The target is a DUF2508 domain-containing protein from Kurthia; the sequence used here may be just one domain of it: MLEKFKVEDAQKAQWLYDSAEDTLAEIQTFLKAGHYAAAEIATEELHDNINQIRMLSKAKKDHDRLVRLAKSLKDKNIQAEVISCTSTHSI
The starting binder is a 90-residue minibinder: NRSGLTGEERRREEENRFNLKMLDSQARILKALVDEGASGELLRPIKNSLRRLFEDYLEKNADRPFSREERRVFAKTIAVLKEASEILAQ

The site is a mostly helical surface on the target. Its greasy part includes Leu16, Phe30, Ala33, Ala37, Ala38, Ile41 and Ala42, and its acidic part includes Glu26, Glu44, Glu45 and Asp48. Gly34 and His35 sit in a loop beside the greasy part. The binder met this surface mainly with its first helix, helped by Ala38 in the following loop and by Leu42 and Ile46 on its second helix. Everything below is computed: the structures are models, and each verdict comes from a structure prediction model's scoring of the interface, not from a lab assay. Whether any of these proteins really binds is unknown. Edits were tried one after another, each on the best design so far, which I'll call the reference.

The first design took glutamate 36 to tyrosine, near the end of the binder's first helix. Glu36 hydrogen-bonded to the target's His35, packed against it, and used its side chain to hydrogen-bond to the backbone of Ala37. Following this replacement, the binder was predicted to bind the target far more weakly, so the starting design stayed the reference. The model could not place Tyr36 with confidence, so its new contacts can't be read. A likely reason is the loss of glutamate's negative charge beside His35.

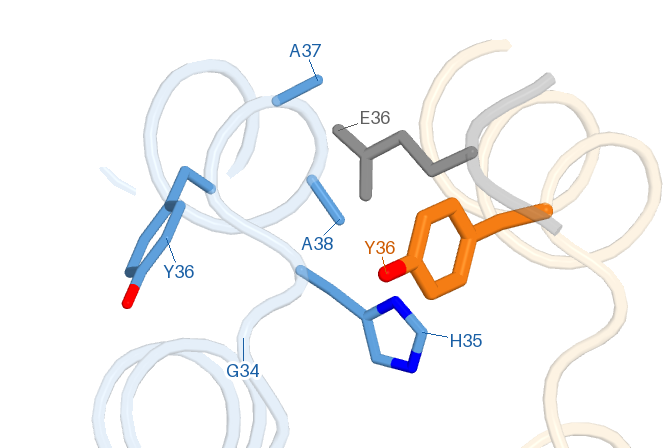
Glutamate 36 to tyrosine, with the old side chain in gray, the new one in orange and target residues including His35 and Ala37 in blue. Only one of the repeated predictions is pictured each time, with dashes for its possible hydrogen bonds; the discussion ignores those that don't recur across predictions.

Next came leucine 33 to phenylalanine, one helical turn earlier. Leu33 packed on the target's Phe30, His35 and Ala38. Compared with the reference, the replacement produced much looser predicted binding, and it was dropped. Phe33 had no reliable modelled position. The larger aromatic ring may simply have been too big for the space leucine filled.

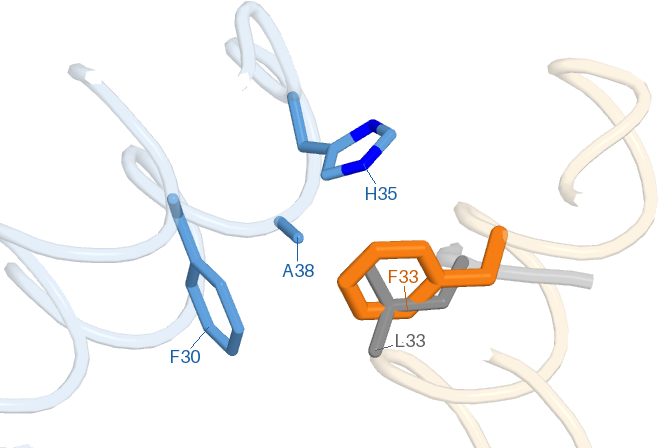
Leucine 33 to phenylalanine, shown with the target's Phe30, His35 and Ala38.

The next design changed arginine 28 to alanine, in the middle of the same helix. Arg28 did two jobs: it packed on the target's Ile41 and formed a salt bridge with Glu44. Per the model, the replacement probably impaired recognition of the target, a plain loss rather than a large one, and the reference stood. The model was unsure where Ala28 sat, but alanine has no charge to offer Glu44, which probably accounts for at least part of the drop.

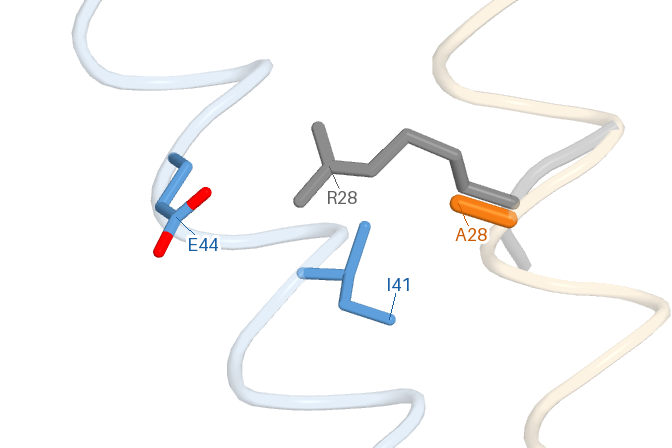
Arginine 28 to alanine, shown with the target's Ile41 and Glu44.

Lysine 31 to glutamine followed. Lys31 is on the first helix too, but it had no steady contact with the target. This replacement is worth a look, because it improved predicted binding, and the design carrying Gln31 became the new reference. Gln31 made no steady contact either, so the contacts don't explain the gain.

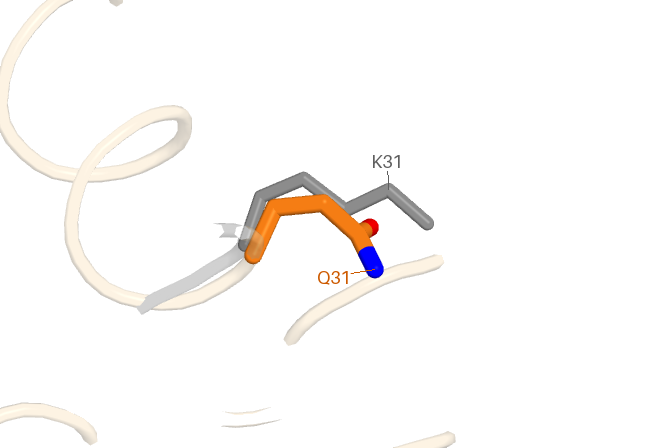
Lysine 31 to glutamine, with no target residue close enough to be drawn.

With Gln31 in place, glutamate 36 was changed to lysine. In this reference, Glu36 still hydrogen-bonded to the target's His35 and packed on it. Due to the replacement, the predicted interaction was badly undermined, and Glu36 was kept. Lys36 could not be placed confidently. Lysine reverses the charge at this spot, which probably suits His35 poorly, since histidine can itself carry a positive charge.

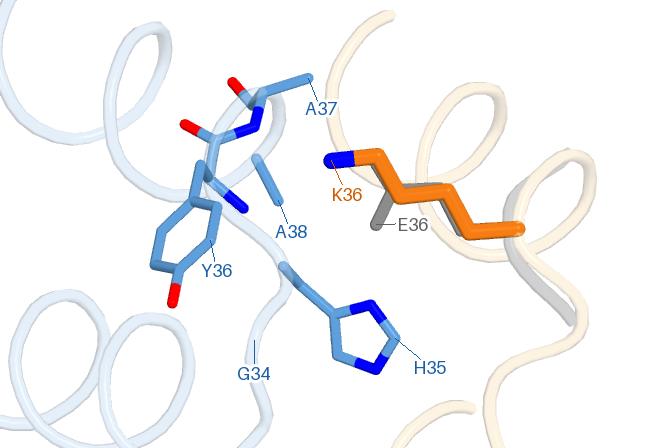
Glutamate 36 to lysine, with the variant laid onto the earlier design's pose beside target residues including His35 and Ala37.

Leucine 33 then went to valine, a smaller greasy residue. The leucine was still packing on Phe30, His35 and Ala38 of the target. Predicted binding affinity turned out lower, by a plain margin, and the reference did not change. Val33 kept Phe30 and His35 but lost Ala38. Elsewhere, the binder's Met22 moved from the target's Trp15 to its Glu45. Valine is probably a little too short to fill the space.

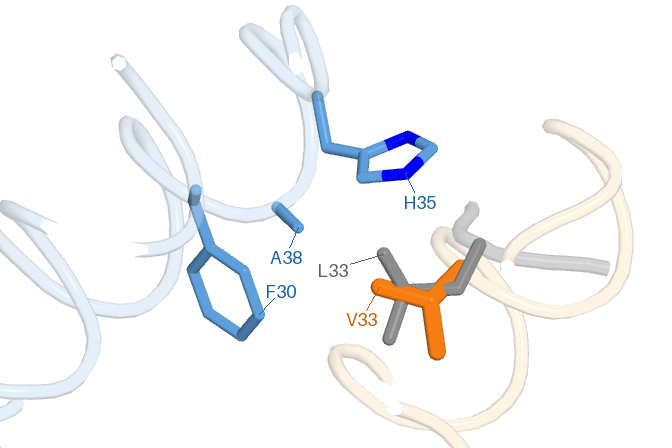
Leucine 33 to valine, shown with the target's Phe30, His35 and Ala38.

The same leucine 33, with the same three contacts, was also changed to tyrosine. Following that replacement, the binder was predicted to bind far more weakly, and it was not carried forward. Tyr33 had no trustworthy pose. As with phenylalanine, bulk is the likely problem, and tyrosine also brings a polar hydroxyl to a largely greasy patch.

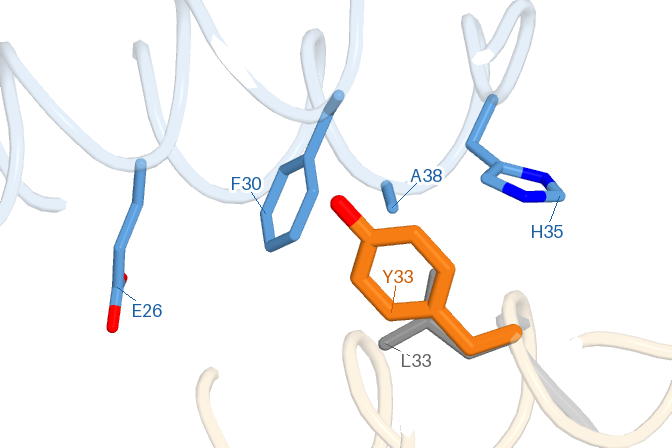
Leucine 33 to tyrosine, with the variant laid onto the earlier design's pose beside the target's Glu26, Phe30, His35 and Ala38.

Phenylalanine 18 to glutamine came next, nearer the start of the first helix. Phe18 packed on the target's Trp15, Leu16, Asp48 and Gln52. Compared with the reference, the replacement produced looser predicted binding, so Phe18 stayed. Gln18 made a hydrogen bond to Gln52 and kept none of the packing. One polar contact probably didn't make up for the lost greasy surface.

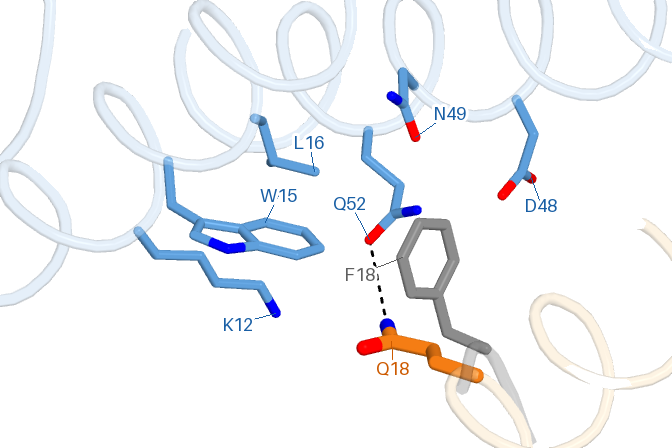
Phenylalanine 18 to glutamine, shown with target residues including Trp15, Leu16, Asp48 and Gln52.

The following design put valine in place of glutamate 36, the residue bonded to and packed on His35. Per the model, this probably impaired recognition of the target severely, and the reference held. Val36 had no dependable position. Valine can neither carry a charge nor hydrogen-bond through its side chain, so it could not replace what glutamate offered His35.

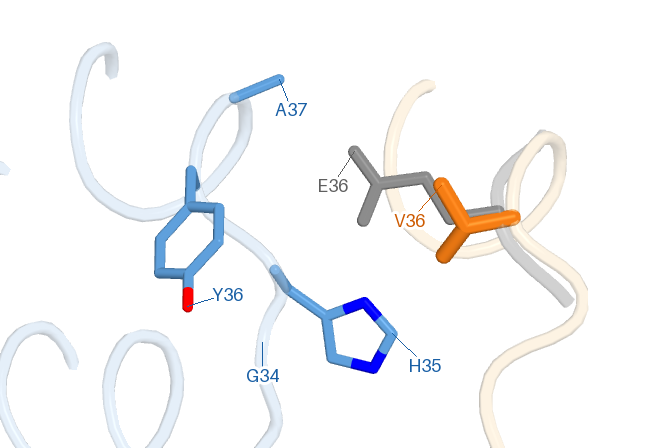
Glutamate 36 to valine, with the variant laid onto the earlier design's pose beside the target's Gly34, His35, Tyr36 and Ala37.

Lysine 21 to leucine moved attention back toward Phe18. Lys21 packed on the target's Asp48 and formed a salt bridge with it. The replacement is worth a look, because it impaired predicted binding, plainly though not drastically, and lysine was retained. Leu21 had no steady contact with the target. The uncharged leucine could not pair with Asp48, which is the probable cause.

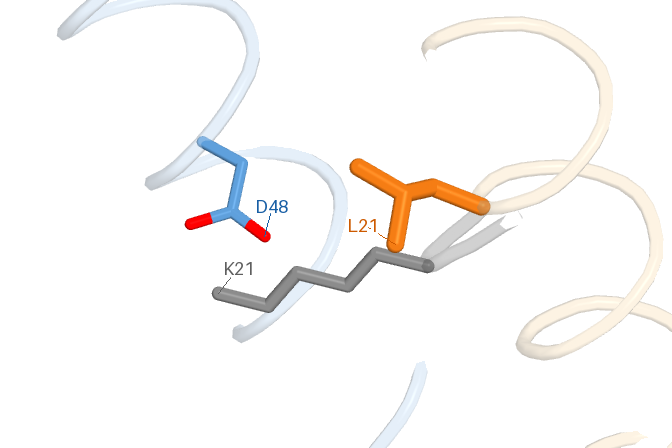
Lysine 21 to leucine, shown with the target's Asp48.

Arginine 28 came up again, this time changed to tryptophan. The arginine was packing on Ile41 and salt-bridged to Glu44. Due to the replacement, the predicted interaction was heavily undermined, and Arg28 stayed. Trp28 made only marginal contact with Ile41. Around it, Glu36 gained packing on the target's Ala37 and a side-chain hydrogen bond to that residue's backbone, while Phe18 lost Gln52 and Met22 lost Trp15. Losing the positive charge opposite Glu44 probably hurt, and tryptophan's bulk may have added to it.

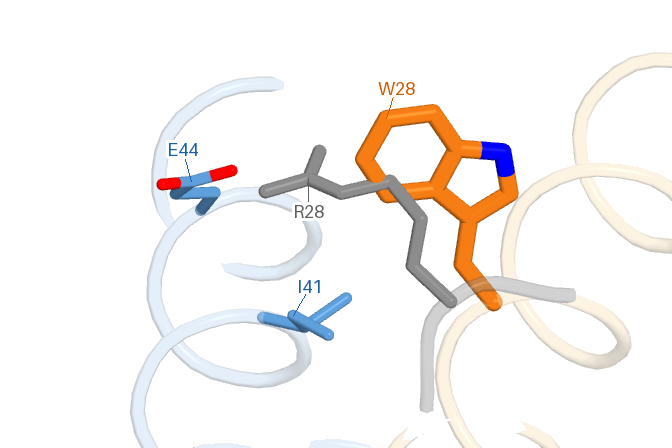
Arginine 28 to tryptophan, shown with the target's Ile41 and Glu44.

Alanine 38 to tyrosine was the next replacement, in the loop after the first helix. Ala38 packed on the target's His35. Predicted binding affinity turned out much lower, and the reference was unchanged. The model gave no clear position for Tyr38. A small residue probably fits here where a large ring does not.

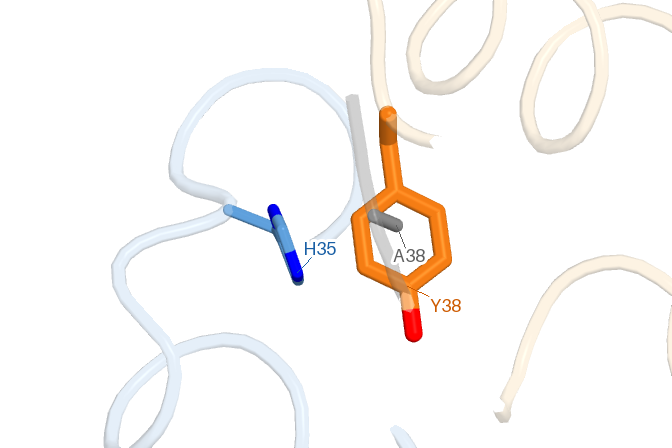
Alanine 38 to tyrosine, shown with the target's His35.

Methionine 22 to tyrosine was tried after that. Met22 packed on the target's Trp15. Following the replacement, the binder was predicted to bind more weakly, and methionine was kept. Tyr22 packed on Glu45 instead of Trp15, and Phe18 lost its contact with Leu16. The swap of a greasy neighbour for an acidic one may be part of the reason.

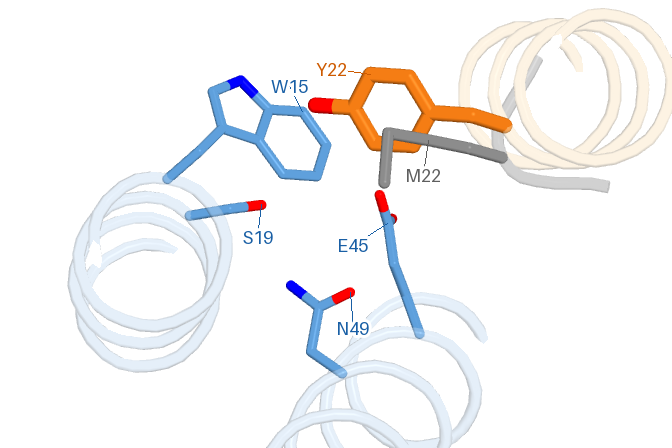
Methionine 22 to tyrosine, shown with the target's Trp15, Ser19, Glu45 and Asn49.

Glutamate 36 to glutamine is the most informative change at that position, because the two side chains are nearly the same size and both can hydrogen-bond. The glutamate was bonded to and packed on His35. Compared with the reference, the replacement produced much looser predicted binding, and it was left out. Gln36 could not be placed with confidence. Since the main difference is charge, the negative charge itself is probably what matters.

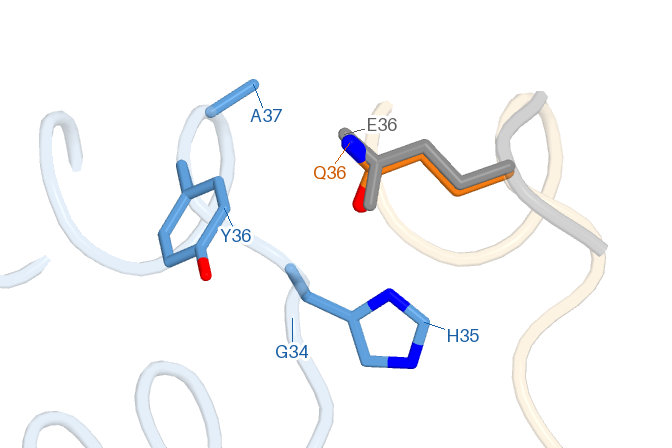
Glutamate 36 to glutamine, shown with the target's Gly34, His35, Tyr36 and Ala37.

Lysine 21, with its packing and salt bridge to Asp48, was next cut back to alanine. Per the model, this probably impaired recognition of the target, again by a plain margin, so Lys21 remained. Ala21 made no steady contact. Like leucine, it has no charge to pair with Asp48.

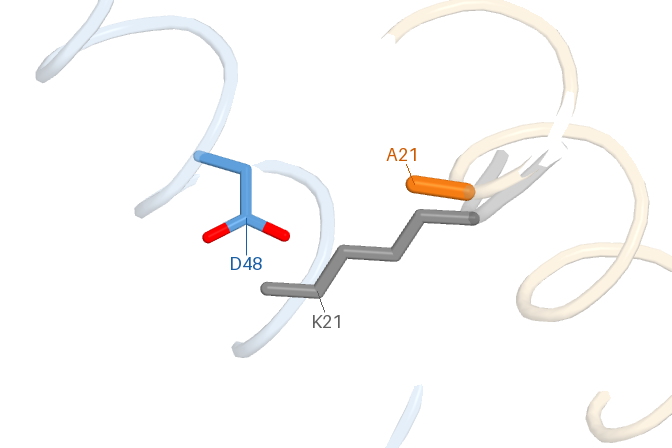
Lysine 21 to alanine, shown with the target's Asp48.

Glutamine 26 to lysine came next, on the first helix. Gln26 made a hydrogen bond to the target's Glu45. The replacement is worth a look, because it improved predicted binding, and the design with Lys26 became the reference. Lys26 formed salt bridges with both Glu26 and Glu45 of the target. Nearby, Met22 shifted from Trp15 to Glu45, and Ile46 picked up Glu26 while Leu42 lost Phe30. A positive charge facing two acids is the likely source of the gain.

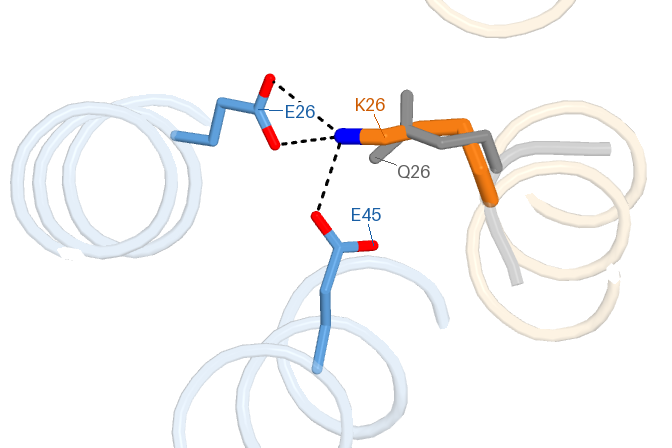
Glutamine 26 to lysine, shown with the target's Glu26 and Glu45.

Glutamate 15 was then changed to aspartate, toward the start of the first helix. Glu15 had no steady contact with the target in this reference. Due to the replacement, the predicted interaction was essentially undisturbed, and Glu15 was retained. Asp15 did form a salt bridge with the target's Lys12, so a new charged contact is no guarantee of a better prediction. The contacts don't show why it added nothing.

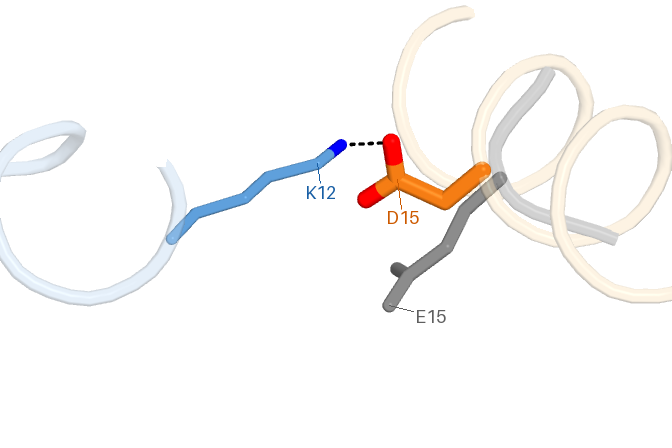
Glutamate 15 to aspartate, shown with the target's Lys12.

Serine 25 to leucine followed, next door to Lys26. Ser25 only grazed the target's Ile41 and Glu45. Predicted binding affinity turned out higher, and the design with Leu25 became the reference. Leu25 packed on Glu44 and Glu45, while Met22 lost its contact with Glu45. The larger side chain probably covered more of the target than serine could.

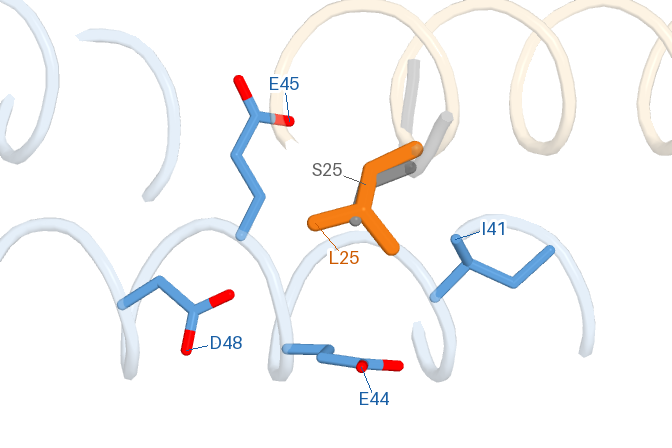
Serine 25 to leucine, shown with the target's Ile41, Glu44, Glu45 and Asp48.

Arginine 28 to isoleucine was made on that design, where Arg28 still packed on Ile41 and paired with Glu44. Following the replacement, the binder was predicted to bind more weakly, so the arginine stayed. Ile28 kept the packing on Ile41, and Leu25 gained contact with Ile41 too, but the salt bridge was gone. That points to the charge pairing with Glu44 as the likely loss.

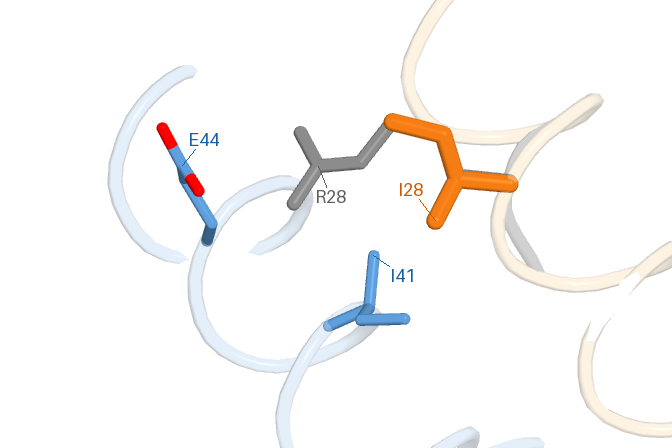
Arginine 28 to isoleucine, shown with the target's Ile41 and Glu44.

That was the last one. The overall best is the design carrying Gln31, Lys26 and Leu25, predicted to bind far better than the start: NRSGLTGEERRREEENRFNLKMLDLKARILQALVDEGASGELLRPIKNSLRRLFEDYLEKNADRPFSREERRVFAKTIAVLKEASEILAQ

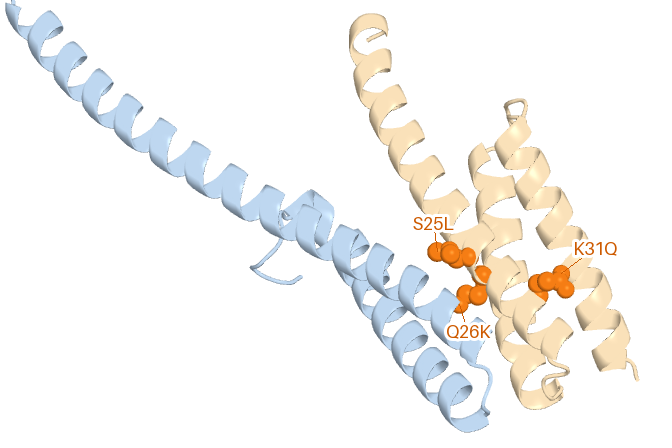
The whole final complex, with the target in pale blue, the binder in pale orange and the side chains that differ from the start as orange spheres.

So what does this target want from a binder? The predictions favor a first helix that is greasy along one stretch and positively charged along another. Position 33 wants leucine: valine was worse, and the aromatics were much worse. Position 18 favors a large greasy side chain such as phenylalanine over a polar one. Positions 21, 26 and 28 face the target's acids, Asp48, Glu26, Glu45 and Glu44, and the predictions favor lysine, lysine and arginine there. At 21 and 28, every uncharged replacement was predicted to be worse, even when packing survived.

Position 36 is the exception to the positive trend. It wants glutamate beside His35, and tyrosine, lysine, valine and glutamine were all predicted to be far worse. Position 25 favored leucine over serine. Two single tests are thinner evidence: keep position 38 small, and prefer methionine to tyrosine at 22. Glutamine at 31 helped for reasons the contacts don't reveal, so I wouldn't build a rule on it. Above all, the predictions advise against forcing large aromatic rings in around His35, or giving up a charge that already has a partner.